Researcher: The target is a MarR-family transcriptional regulator from Megasphaera, or possibly one domain of it. The binder is a 71-residue minibinder.
Target sequence: MNYLHAGHDFGIINMRSQAYITEACQPWNLSYSEYVALMNLYDLDGCSQSELCKEMKADKALVARSLKTLEEKGYVCRRQKDGDRRFKFIYLTPKARGIQGELEGLLETWITYLVEGFEEAKRDEMFAMMHAVAERASNVSMSDVKNEGEMKR
Starting binder: DDLSDEEVDELIERFLVGETNAEQVRQLMRLIDNDPDVRRRYWKAFPEFVASGDGKFSKYSFLGPFSPFLS

In silico complex, binder last:
Amino acid sequence: MNYLHAGHDFGIINMRSQAYITEACQPWNLSYSEYVALMNLYDLDGCSQSELCKEMKADKALVARSLKTLEEKGYVCRRQKDGDRRFKFIYLTPKARGIQGELEGLLETWITYLVEGFEEAKRDEMFAMMHAVAERASNVSMSDVKNEGEMKR
Amino acid sequence: DDLSDEEVDELIERFLVGETNAEQVRQLMRLIDNDPDVRRRYWKAFPEFVASGDGKFSKYSFLGPFSPFLS
């Protein structure tokens, strides 16, 4: 396996997935970052912006811009808790709840397309291996990578 | 398309952070498919974006909960 080809393959999947989702979201006028924010909020309705940023593992400025535009489009509203102006909480509107099934369906449709033609057992194995790799990448620190390299000397 | 080099670079950057709309995405995909210079600029920007590790763009591209393989 050529490592450069694997990196490029991840790049293609990332690029085309974002393009697909953005185009499919045109009826609702959602950007990709707005789509991602909504998908997280379906599990985090009523969370703070700080909690959303942690869950998304995303830059605060990007999340703030996405929340502002989502609010302008009527998908979320932000409220202060009991008069405390320092803390804002983010709530899904009925408009956002009304499209949840359609947005979830976009992901299922895309993944089904990508894996069409693979035997079910191979798809399951591939997803399990990809999940394991993603978990390792999500939890790594630079010291962990350096220690592994030193052991292999 | 008649975009300047700066407009192409801005479109690529906006895409990498997930802030393009459907029209902009179609435009960028068309450019990547049909213009070797834009294709080269995208793939140059994408690896540098990923390799920075601490860059603003690398956080946006990979860390959203829209990882179909993490959820």
């Amino acid at each position: 396996m050529n490592y450069l080809h694997a990196g490029h393959d991840f790049g293609i999947i990332n690029m085309r997935s974002q393009a697909y989702i953005t185009e499919a979201c045109q009826p609702w006028n959602l950007s990709y970052s707005e789509y991602v924010a909504l998908m997280n909020l379906y599990d985090l309705d009523g969370c703070s912006q700080s909690e959303l940023c942690k869950e998304m593992k995303a830059d605060k400025a990007l999340v703030a811009r996405s929340l502002k535009t989502l609010e302008e489009k009527g998908y979320v509203c932000r409220r202060q808790k009991d008069g405390d102006r320092r803390f804002k909480f983010i709530y899904l509107t009925p408009k956002a709840r009304g499209i949840q099934g359609e947005l979830e369906g976009l992901l299922e449709t895309w993944i089904t397309y990508l894996v069409e033609g693979f035997e079910e057992a191979k798809r399951d194995e591939m997803f399990a291996m990809m999940h394991a790799v993603a978990e390792r990448a999500s939890n790594v620190s630079m010291s962990d990578v350096k220690n592994e390299g030193e052991m292999k000397r | 398309d008649d975009l300047s080099d700066e407009e192409v670079d801005e479109l690529i950057e906006r895409f990498l952070v997930g802030e393009t709309n459907a029209e902009q995405v179609r435009q960028l995909m068309r450019l990547i498919d049909n213009d070797p210079d834009v294709r080269r600029r995208y793939w140059k920007a994408f690896p540098e974006f990923v390799a920075s590790g601490d860059g603003k763009f690398s956080k946006y591209s990979f860390l959203g909960p829209f990882s179909p393989f993490l959820s």
Where does the binder sit?

Modeller: Mostly across target helices, on a surface that mixes greasy residues such as Ile12, Met15, Ala19 and Leu62 with charged ones such as Arg16, Glu23 and Arg65. Target loops around Ser31 and from Lys57 to Asp59 complete the site. The structures and binding effects here are plausible, but all are computed predictions, not measurements.

Researcher: The first round makes the substitution V25A, on the binder's second helix. Is the V25A variant predicted to lose affinity for the target?

Modeller: No, predicted affinity is about preserved, and the starting design stays the reference. Binder Val25 rests on target Ala19 and Thr22; Ala25 keeps only Thr22. The pose shifts, and binder Phe15 now reaches Ala19, which may make up for the smaller side chain.

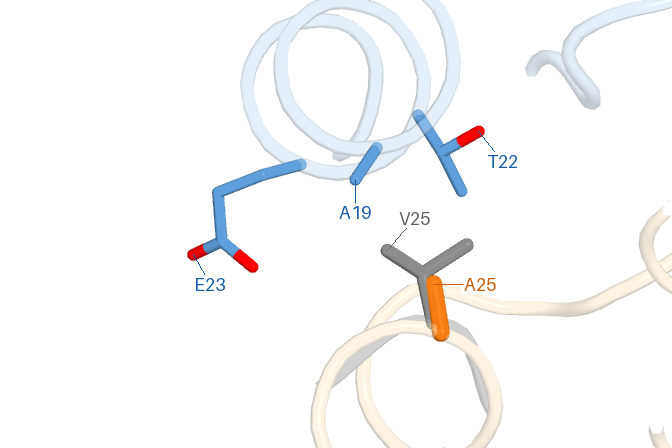
Binder V25A near target Ala19, Thr22 and Glu23, with the old side chain gray, the new one orange and the target's residues blue. Each close-up shows one of several predicted models, with close polar atoms joined by dashes; the text counts only contacts that most of the models share.

Researcher: Next come V17D, at the end of the first helix, and V25K together. Any predicted binding penalty from V17D and V25K?

Modeller: Yes, a large one, and neither is kept. Val17 lies near target Ser33 and Leu62, Val25 against Ala19 and Thr22. With both changed, the model no longer places the binder reliably, so there are no new contacts to read. Putting charge at two greasy positions is a likely reason, but the pair can't be separated.

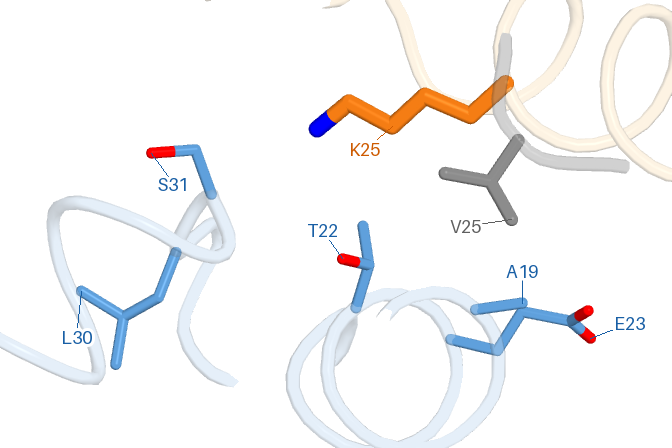
Binder V25K, laid onto the earlier design's pose, near target Ala19, Thr22 and Glu23.

Researcher: Now R26Y, on the second helix, with Y42A, on the third. Can you tell me, is this variant predicted to be better, worse, or the same as the best design so far?

Modeller: Much worse, so the starting design stands. Arg26 lies along target Glu23 and hydrogen-bonds to Gln26, while Tyr42 covers target Met15. The double variant has no dependable pose. It gives up a positive charge beside Glu23 and an aromatic ring over Met15; either loss, or both, could be responsible.

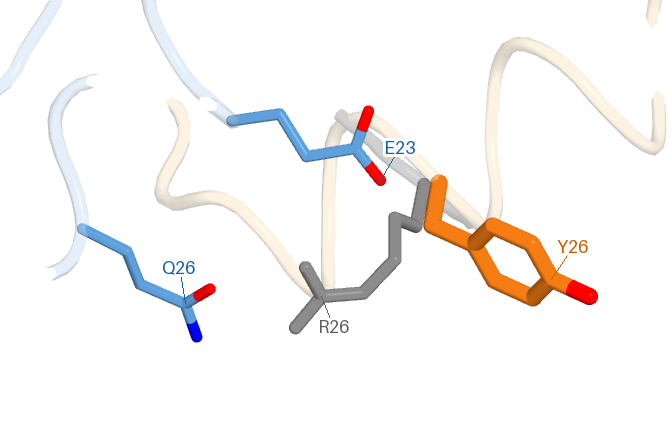
Binder R26Y near target Glu23 and Gln26.

Researcher: V25A returns, this time with K44A on the third helix. Does this variant lose predicted affinity?

Modeller: No, it comes out about level, and nothing is carried forward. Ala25 again keeps Thr22 and loses Ala19, while Phe15 gains Ala19. Position 44 has no lasting target contact with either side chain. The shifted pose also drops Arg26 from Glu23 and Leu70 from target Ala134, at no clear predicted cost.

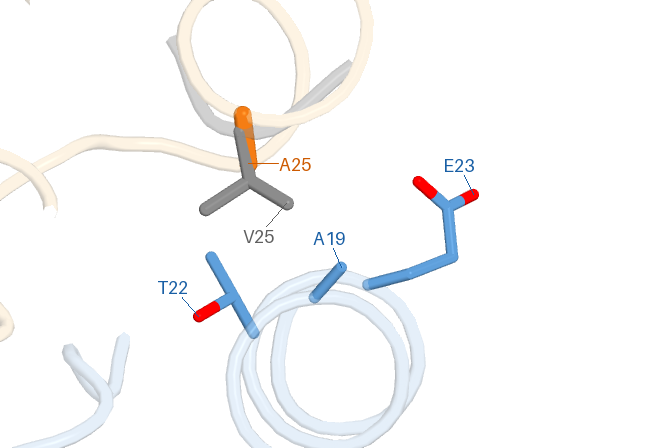
Binder V25A, from the variant that also has K44A, near target Ala19, Thr22 and Glu23.

Researcher: What about S58D, in the long loop near the binder's end? Any predicted binding penalty?

Modeller: None, and no bonus either; the starting design remains the reference. Neither Ser58 nor Asp58 holds a lasting contact with the target. The pose moves and binder Pro68 leaves target Leu107, but the prediction hardly changes. A side chain that touches nothing has little to win or lose.

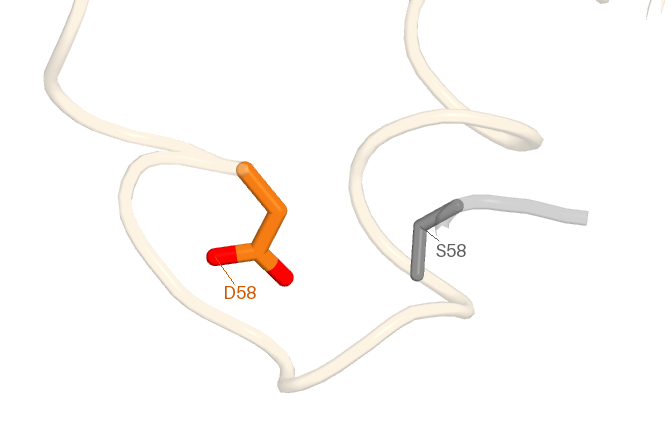
Binder S58D, with the old binder laid onto the new pose and no target residue close enough to be drawn.

Researcher: The next round pairs F15L, on the first helix, with G64Q, in the late loop. Better, worse, or the same by prediction?

Modeller: Much worse, and both are dropped. Phe15 lies on target Met15 and Gln18, and its backbone hydrogen-bonds to Gln18. Gly64 only grazes target Val36. The variant's pose can't be trusted. Leucine is greasy but lacks the flat aromatic ring, which may matter over Met15, though G64Q could share the blame.

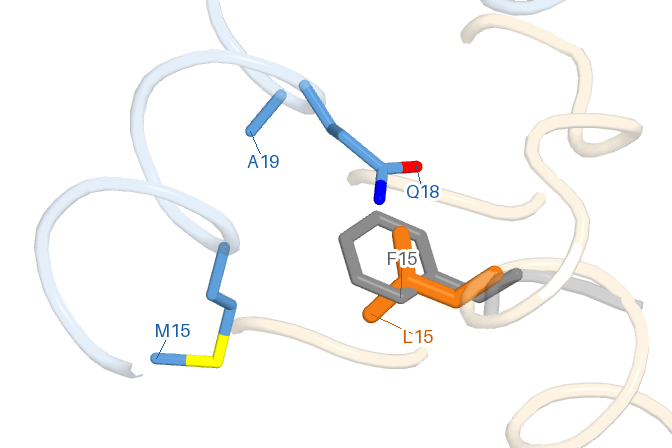
Binder F15L near target Met15, Gln18 and Ala19.

Researcher: And F66M, also in the late loop? Is it predicted to lose affinity?

Modeller: No, affinity is about preserved, with no gain to carry forward. Phe66 only brushes target Ser17, whereas Met66 settles on target Ser33, Val36 and Met56 in a shifted pose. Pro68 lets go of Leu107. The new greasy contacts may be offset by the shift, but the contacts don't settle why the result is flat.

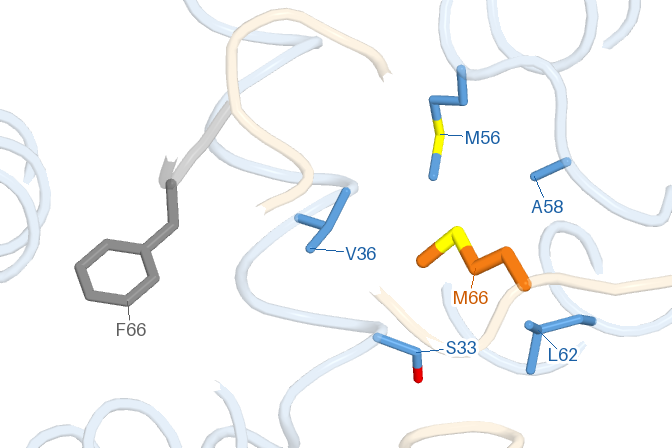
Binder F66M, with the old binder laid onto the new pose, near target Ser33, Val36, Met56, Ala58 and Leu62.

Researcher: A22Q puts a longer polar side chain at the start of the second helix. Any predicted binding penalty from it?

Modeller: None, and no bonus; the starting design still leads. Ala22 touches target Gln26. Gln22 touches Thr22 and Gln26, and its side chain hydrogen-bonds to the target backbone at Thr22 and Leu30. Binder Phe46 also gains Asn14, while Leu70 loses Ala134. Extra hydrogen bonds need not add affinity, perhaps because polar groups give up water to form them.

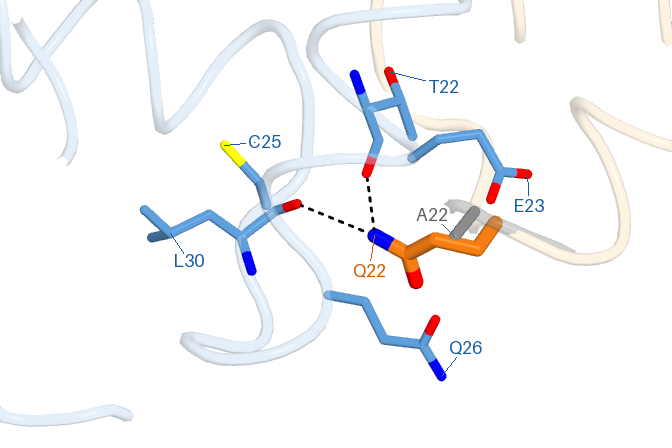
Binder A22Q near target Thr22, Glu23, Cys25, Gln26 and Leu30.

Researcher: Position 15 comes up again, as F15I, together with N21G in the loop between the first two helices. Better, worse, or the same?

Modeller: Much worse by prediction, so neither is kept. Phe15 has its contacts with target Met15 and Gln18 to lose; Asn21 only skims target Thr22. Again there is no reliable pose. Isoleucine, like leucine, is greasy without being aromatic, which fits a need for the ring, but N21G came along and the cause stays open.

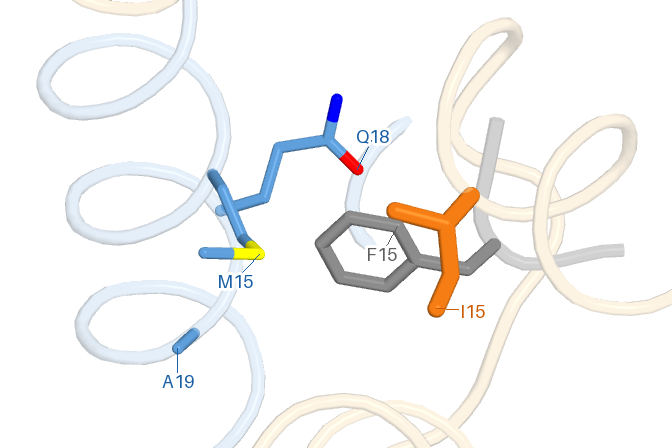
Binder F15I near target Met15, Gln18 and Ala19.

Researcher: T20V is a single substitution in that same loop. Does it lose predicted affinity?

Modeller: No, it is predicted to gain affinity, and T20V becomes part of the best design so far. Val20 itself touches little, only the edges of target Thr22 and Ser31. The pose shift brings binder Phe57 onto target Lys57 and gives Ser58 a hydrogen bond to Asn40. It also loses Pro68 on Leu107 and Leu70 on Ala134, and leaves binder Asp54 near target Asp59, two like charges. The contacts don't fully explain the gain.

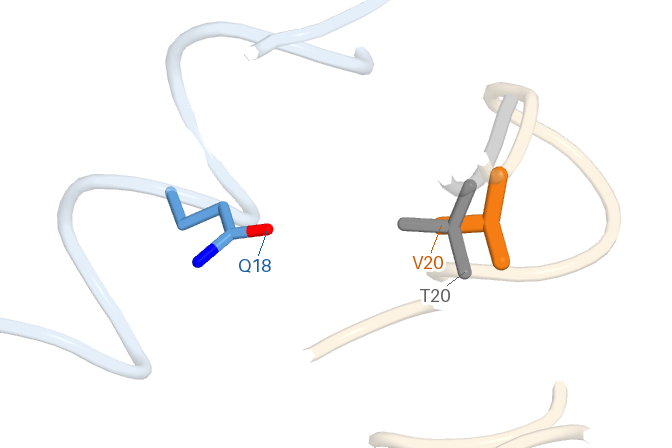
Binder T20V near target Gln18.

Researcher: On that new design, V17A and E19Q are made together. Any predicted binding penalty?

Modeller: Yes, a plain one, so both are left out. Position 17 still only skims target Ser33 and Leu62. Glu19 forms a salt bridge with target Arg65; Gln19 keeps a hydrogen bond there but has no charge. That loss is a likely factor, though V17A and the vanished contacts of Phe57 and Ser58 may also count.

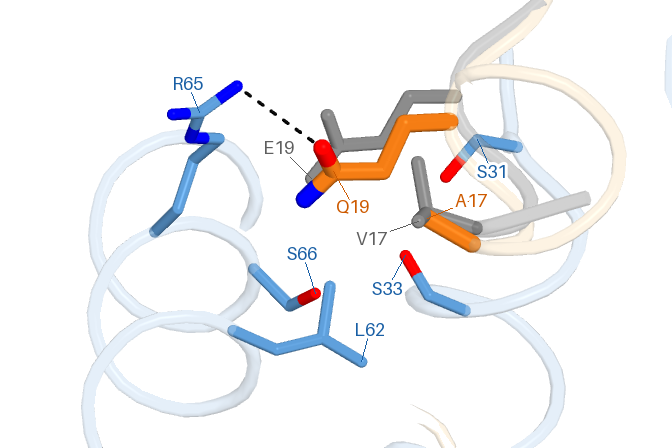
Binder V17A and E19Q near target Ser31, Ser33, Leu62 and Arg65.

Researcher: Then V17M with M29L, the latter in the middle of the second helix. Better, worse, or the same as the best design so far?

Modeller: About the same by prediction, so the T20V design stays. Met17 skims Arg65 as well as Ser33 and Leu62. Met29 covers target Met15, Arg16 and Ala19, but Leu29 keeps only Met15. Binder Trp43, Phe57 and Tyr60 each lose a contact too. Why so many losses cost so little isn't clear from the contacts.

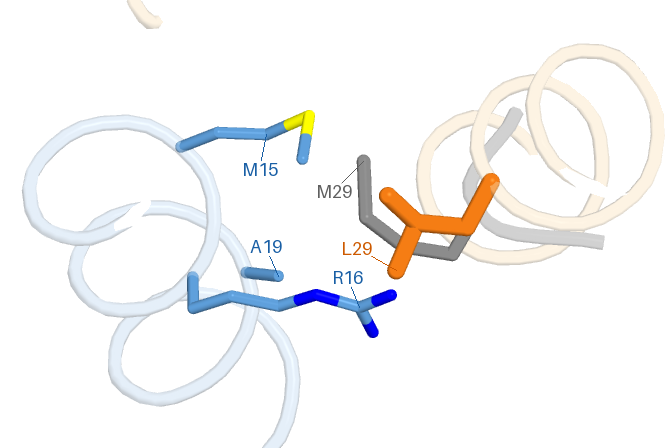
Binder M29L near target Met15, Arg16 and Ala19.

Researcher: G18Q, in the loop after the first helix, is joined by R26K. Is this variant predicted to lose affinity?

Modeller: Yes, plainly, and neither is carried forward. Gly18 uses its backbone to hydrogen-bond with target Gln18 and the stretch from Ser31 to Ser33. Gln18 lies against Gln18, Tyr32 and Ser33, but those backbone bonds are gone. A side chain probably crowds a close backbone approach. Lys26 still rests on Glu23, as Arg26 did, so R26K looks the milder change, though it isn't tested alone.

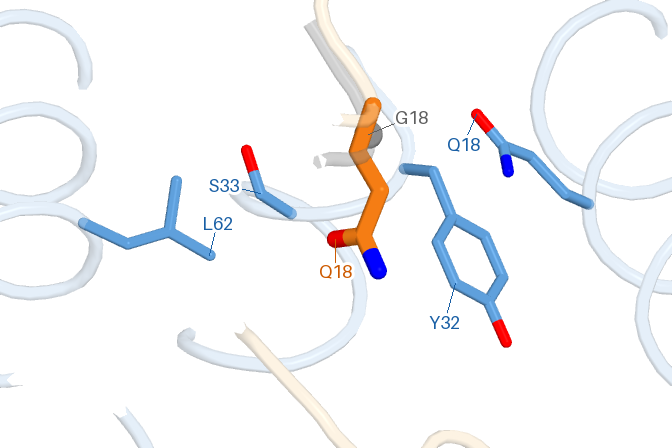
Binder G18Q near target Gln18, Tyr32, Ser33 and Leu62.

Researcher: V17L now comes with D54K, at the start of the long loop. Any predicted binding penalty?

Modeller: None; a bonus is predicted, and both join T20V in the best design so far. Leu17 skims Ser33 and Leu62 just as Val17 did. Asp54 sat near target Asp59; Lys54 replaces that like charge with an opposite one, a probable help. Arg26 also gains a hydrogen bond to Gln26, while Tyr60 loses Asp43. The two substitutions can't be credited separately.

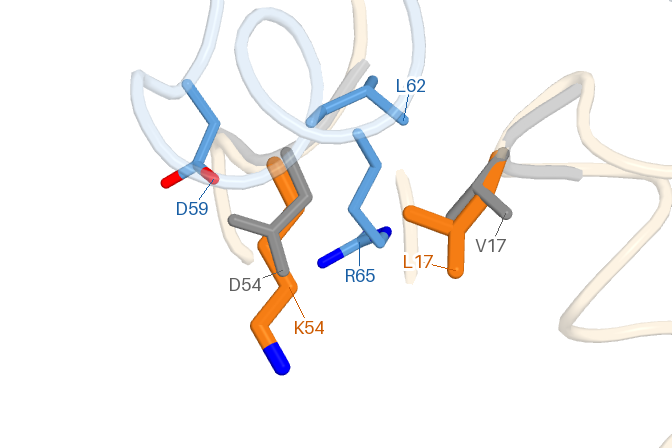
Binder V17L and D54K near target Asp59, Leu62 and Arg65.

Researcher: V25A appears once more, paired with K56I in the long loop. Better, worse, or the same?

Modeller: Better by prediction, and both are kept. Ala25 again holds Thr22 and gives up Ala19. Lys56 lies on target Ser33, Val36 and Met56; Ile56 lies on Ser33, Val36, Ala58 and Leu62. A greasy side chain suits Val36 and Leu62. Since V25A alone was neutral in the starting design, K56I is the likelier source of the gain, but this round doesn't isolate it.

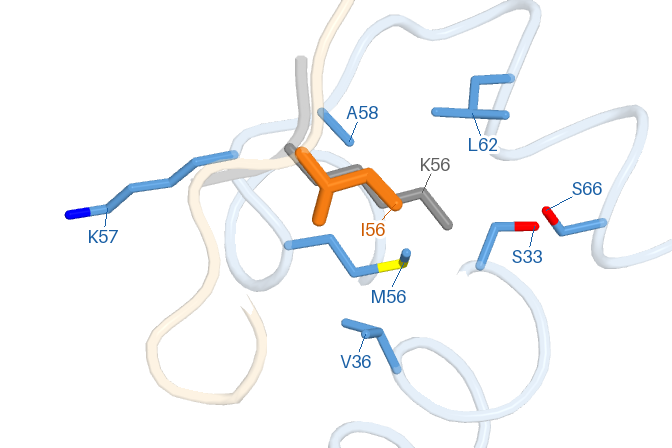
Binder K56I near target Ser33, Val36, Met56, Ala58 and Leu62.

Researcher: Next, A25Y goes in with W43L, on the third helix. Does this variant lose predicted affinity?

Modeller: Yes, a great deal, so the best design so far is unchanged. Ala25 touches Thr22, and Trp43 spreads over target His8, Gly11, Ile12 and Met15. The variant has no dependable pose. Leucine covers less surface than tryptophan, and tyrosine may be too bulky where alanine fits; the round can't tell which matters more.

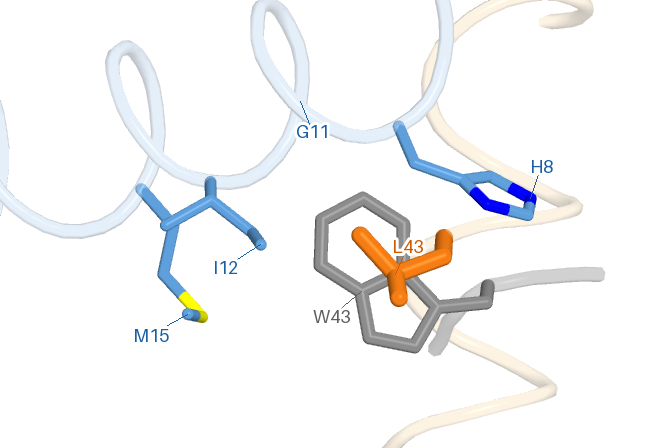
Binder W43L near target His8, Gly11, Ile12 and Met15.

Researcher: F15M is tried with S61N, in the long loop. Any predicted binding penalty?

Modeller: Yes, a plain one, and both are dropped. Met15 touches the same target residues as Phe15: Met15, Gln18 and Ala19. Ser61, though, packs on target Tyr32 and hydrogen-bonds to it through its backbone, and Asn61 merely grazes Tyr32 and Asn14. The lost hydrogen bond is a likely reason, but the lost aromatic ring can't be excluded.

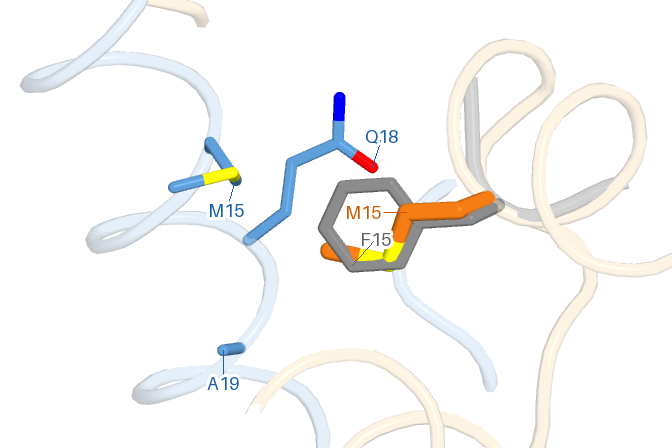
Binder F15M near target Met15, Gln18 and Ala19.

Researcher: P68A is a single substitution near the binder's end. Better, worse, or the same?

Modeller: The same, or close to it, by prediction, so proline stays. In the current pose neither Pro68 nor Ala68 has a lasting target contact. The Phe15 backbone regains its hydrogen bond to Gln18, with no clear predicted benefit.

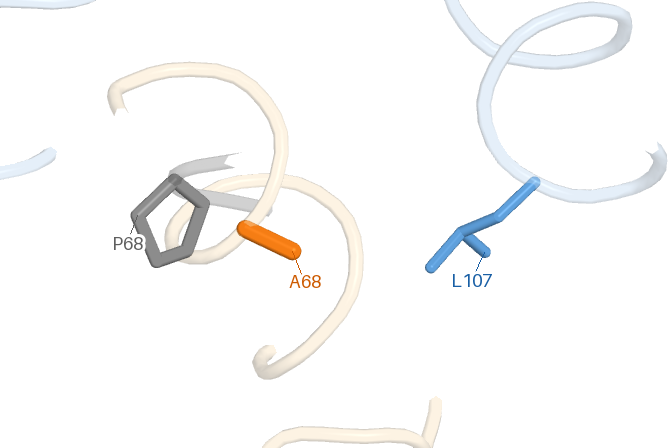
Binder P68A near target Leu107.

Researcher: And A22N with W43N? Is that variant predicted to lose affinity?

Modeller: Yes, plainly, and neither is kept. Asn22 gains Thr22 and a hydrogen bond to Gln26, but Asn43 only grazes His8, where Trp43 covered four target residues. Swapping a large aromatic for a small polar side chain is the likely cause, though the two came together.

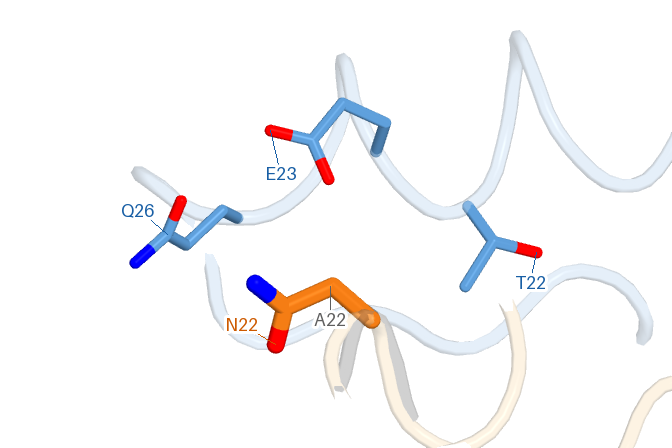
Binder A22N near target Thr22, Glu23 and Gln26.

Researcher: So which design is best overall?

Modeller: The one carrying V17L, T20V, V25A, D54K and K56I, predicted to bind far better than the start, in a confidently modelled pose.
Final binder: DDLSDEEVDELIERFLLGEVNAEQARQLMRLIDNDPDVRRRYWKAFPEFVASGKGIFSKYSFLGPFSPFLS

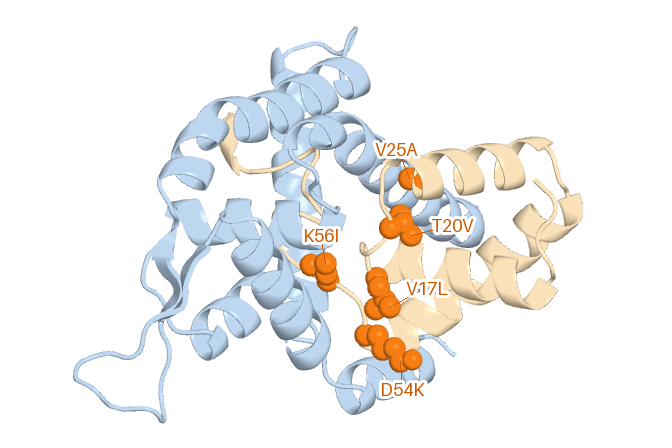
The whole final complex, with the target pale blue, the binder pale orange and the side chains that differ from the start as orange spheres.

Researcher: What does this target want from a binder?

Modeller: The predictions favor large aromatics at binder positions 15 and 43, over the greasy patch around target Met15. Every replacement tried there did worse, though always beside another substitution. Tyr42 and Met29 cover the same patch; Y42A was in a failed pair, while M29L was tolerated.

Charge should match. Glu19 faces Arg65, Asp33 faces Arg16, Arg26 faces Glu23 and Lys59 faces Asp43. Near Asp59, lysine at position 54 looks wiser than aspartate.

Position 18 favors glycine, whose backbone bonds to the Ser31 to Ser33 loop, and position 61 favors serine, though both were tested only in pairs. Position 25 accepts a small alanine; lysine and tyrosine there appeared only in failed pairs. Position 56 seems to suit a greasy side chain, and position 17 accepts leucine or methionine, while aspartate there was in a failed pair. At position 20, valine helps on its own, for reasons the contacts leave unclear.

What to avoid, then, is charge on the greasy patches, like charges face to face, and trimming the big aromatics. Extra polar contacts, as at position 22, are no promise of a gain.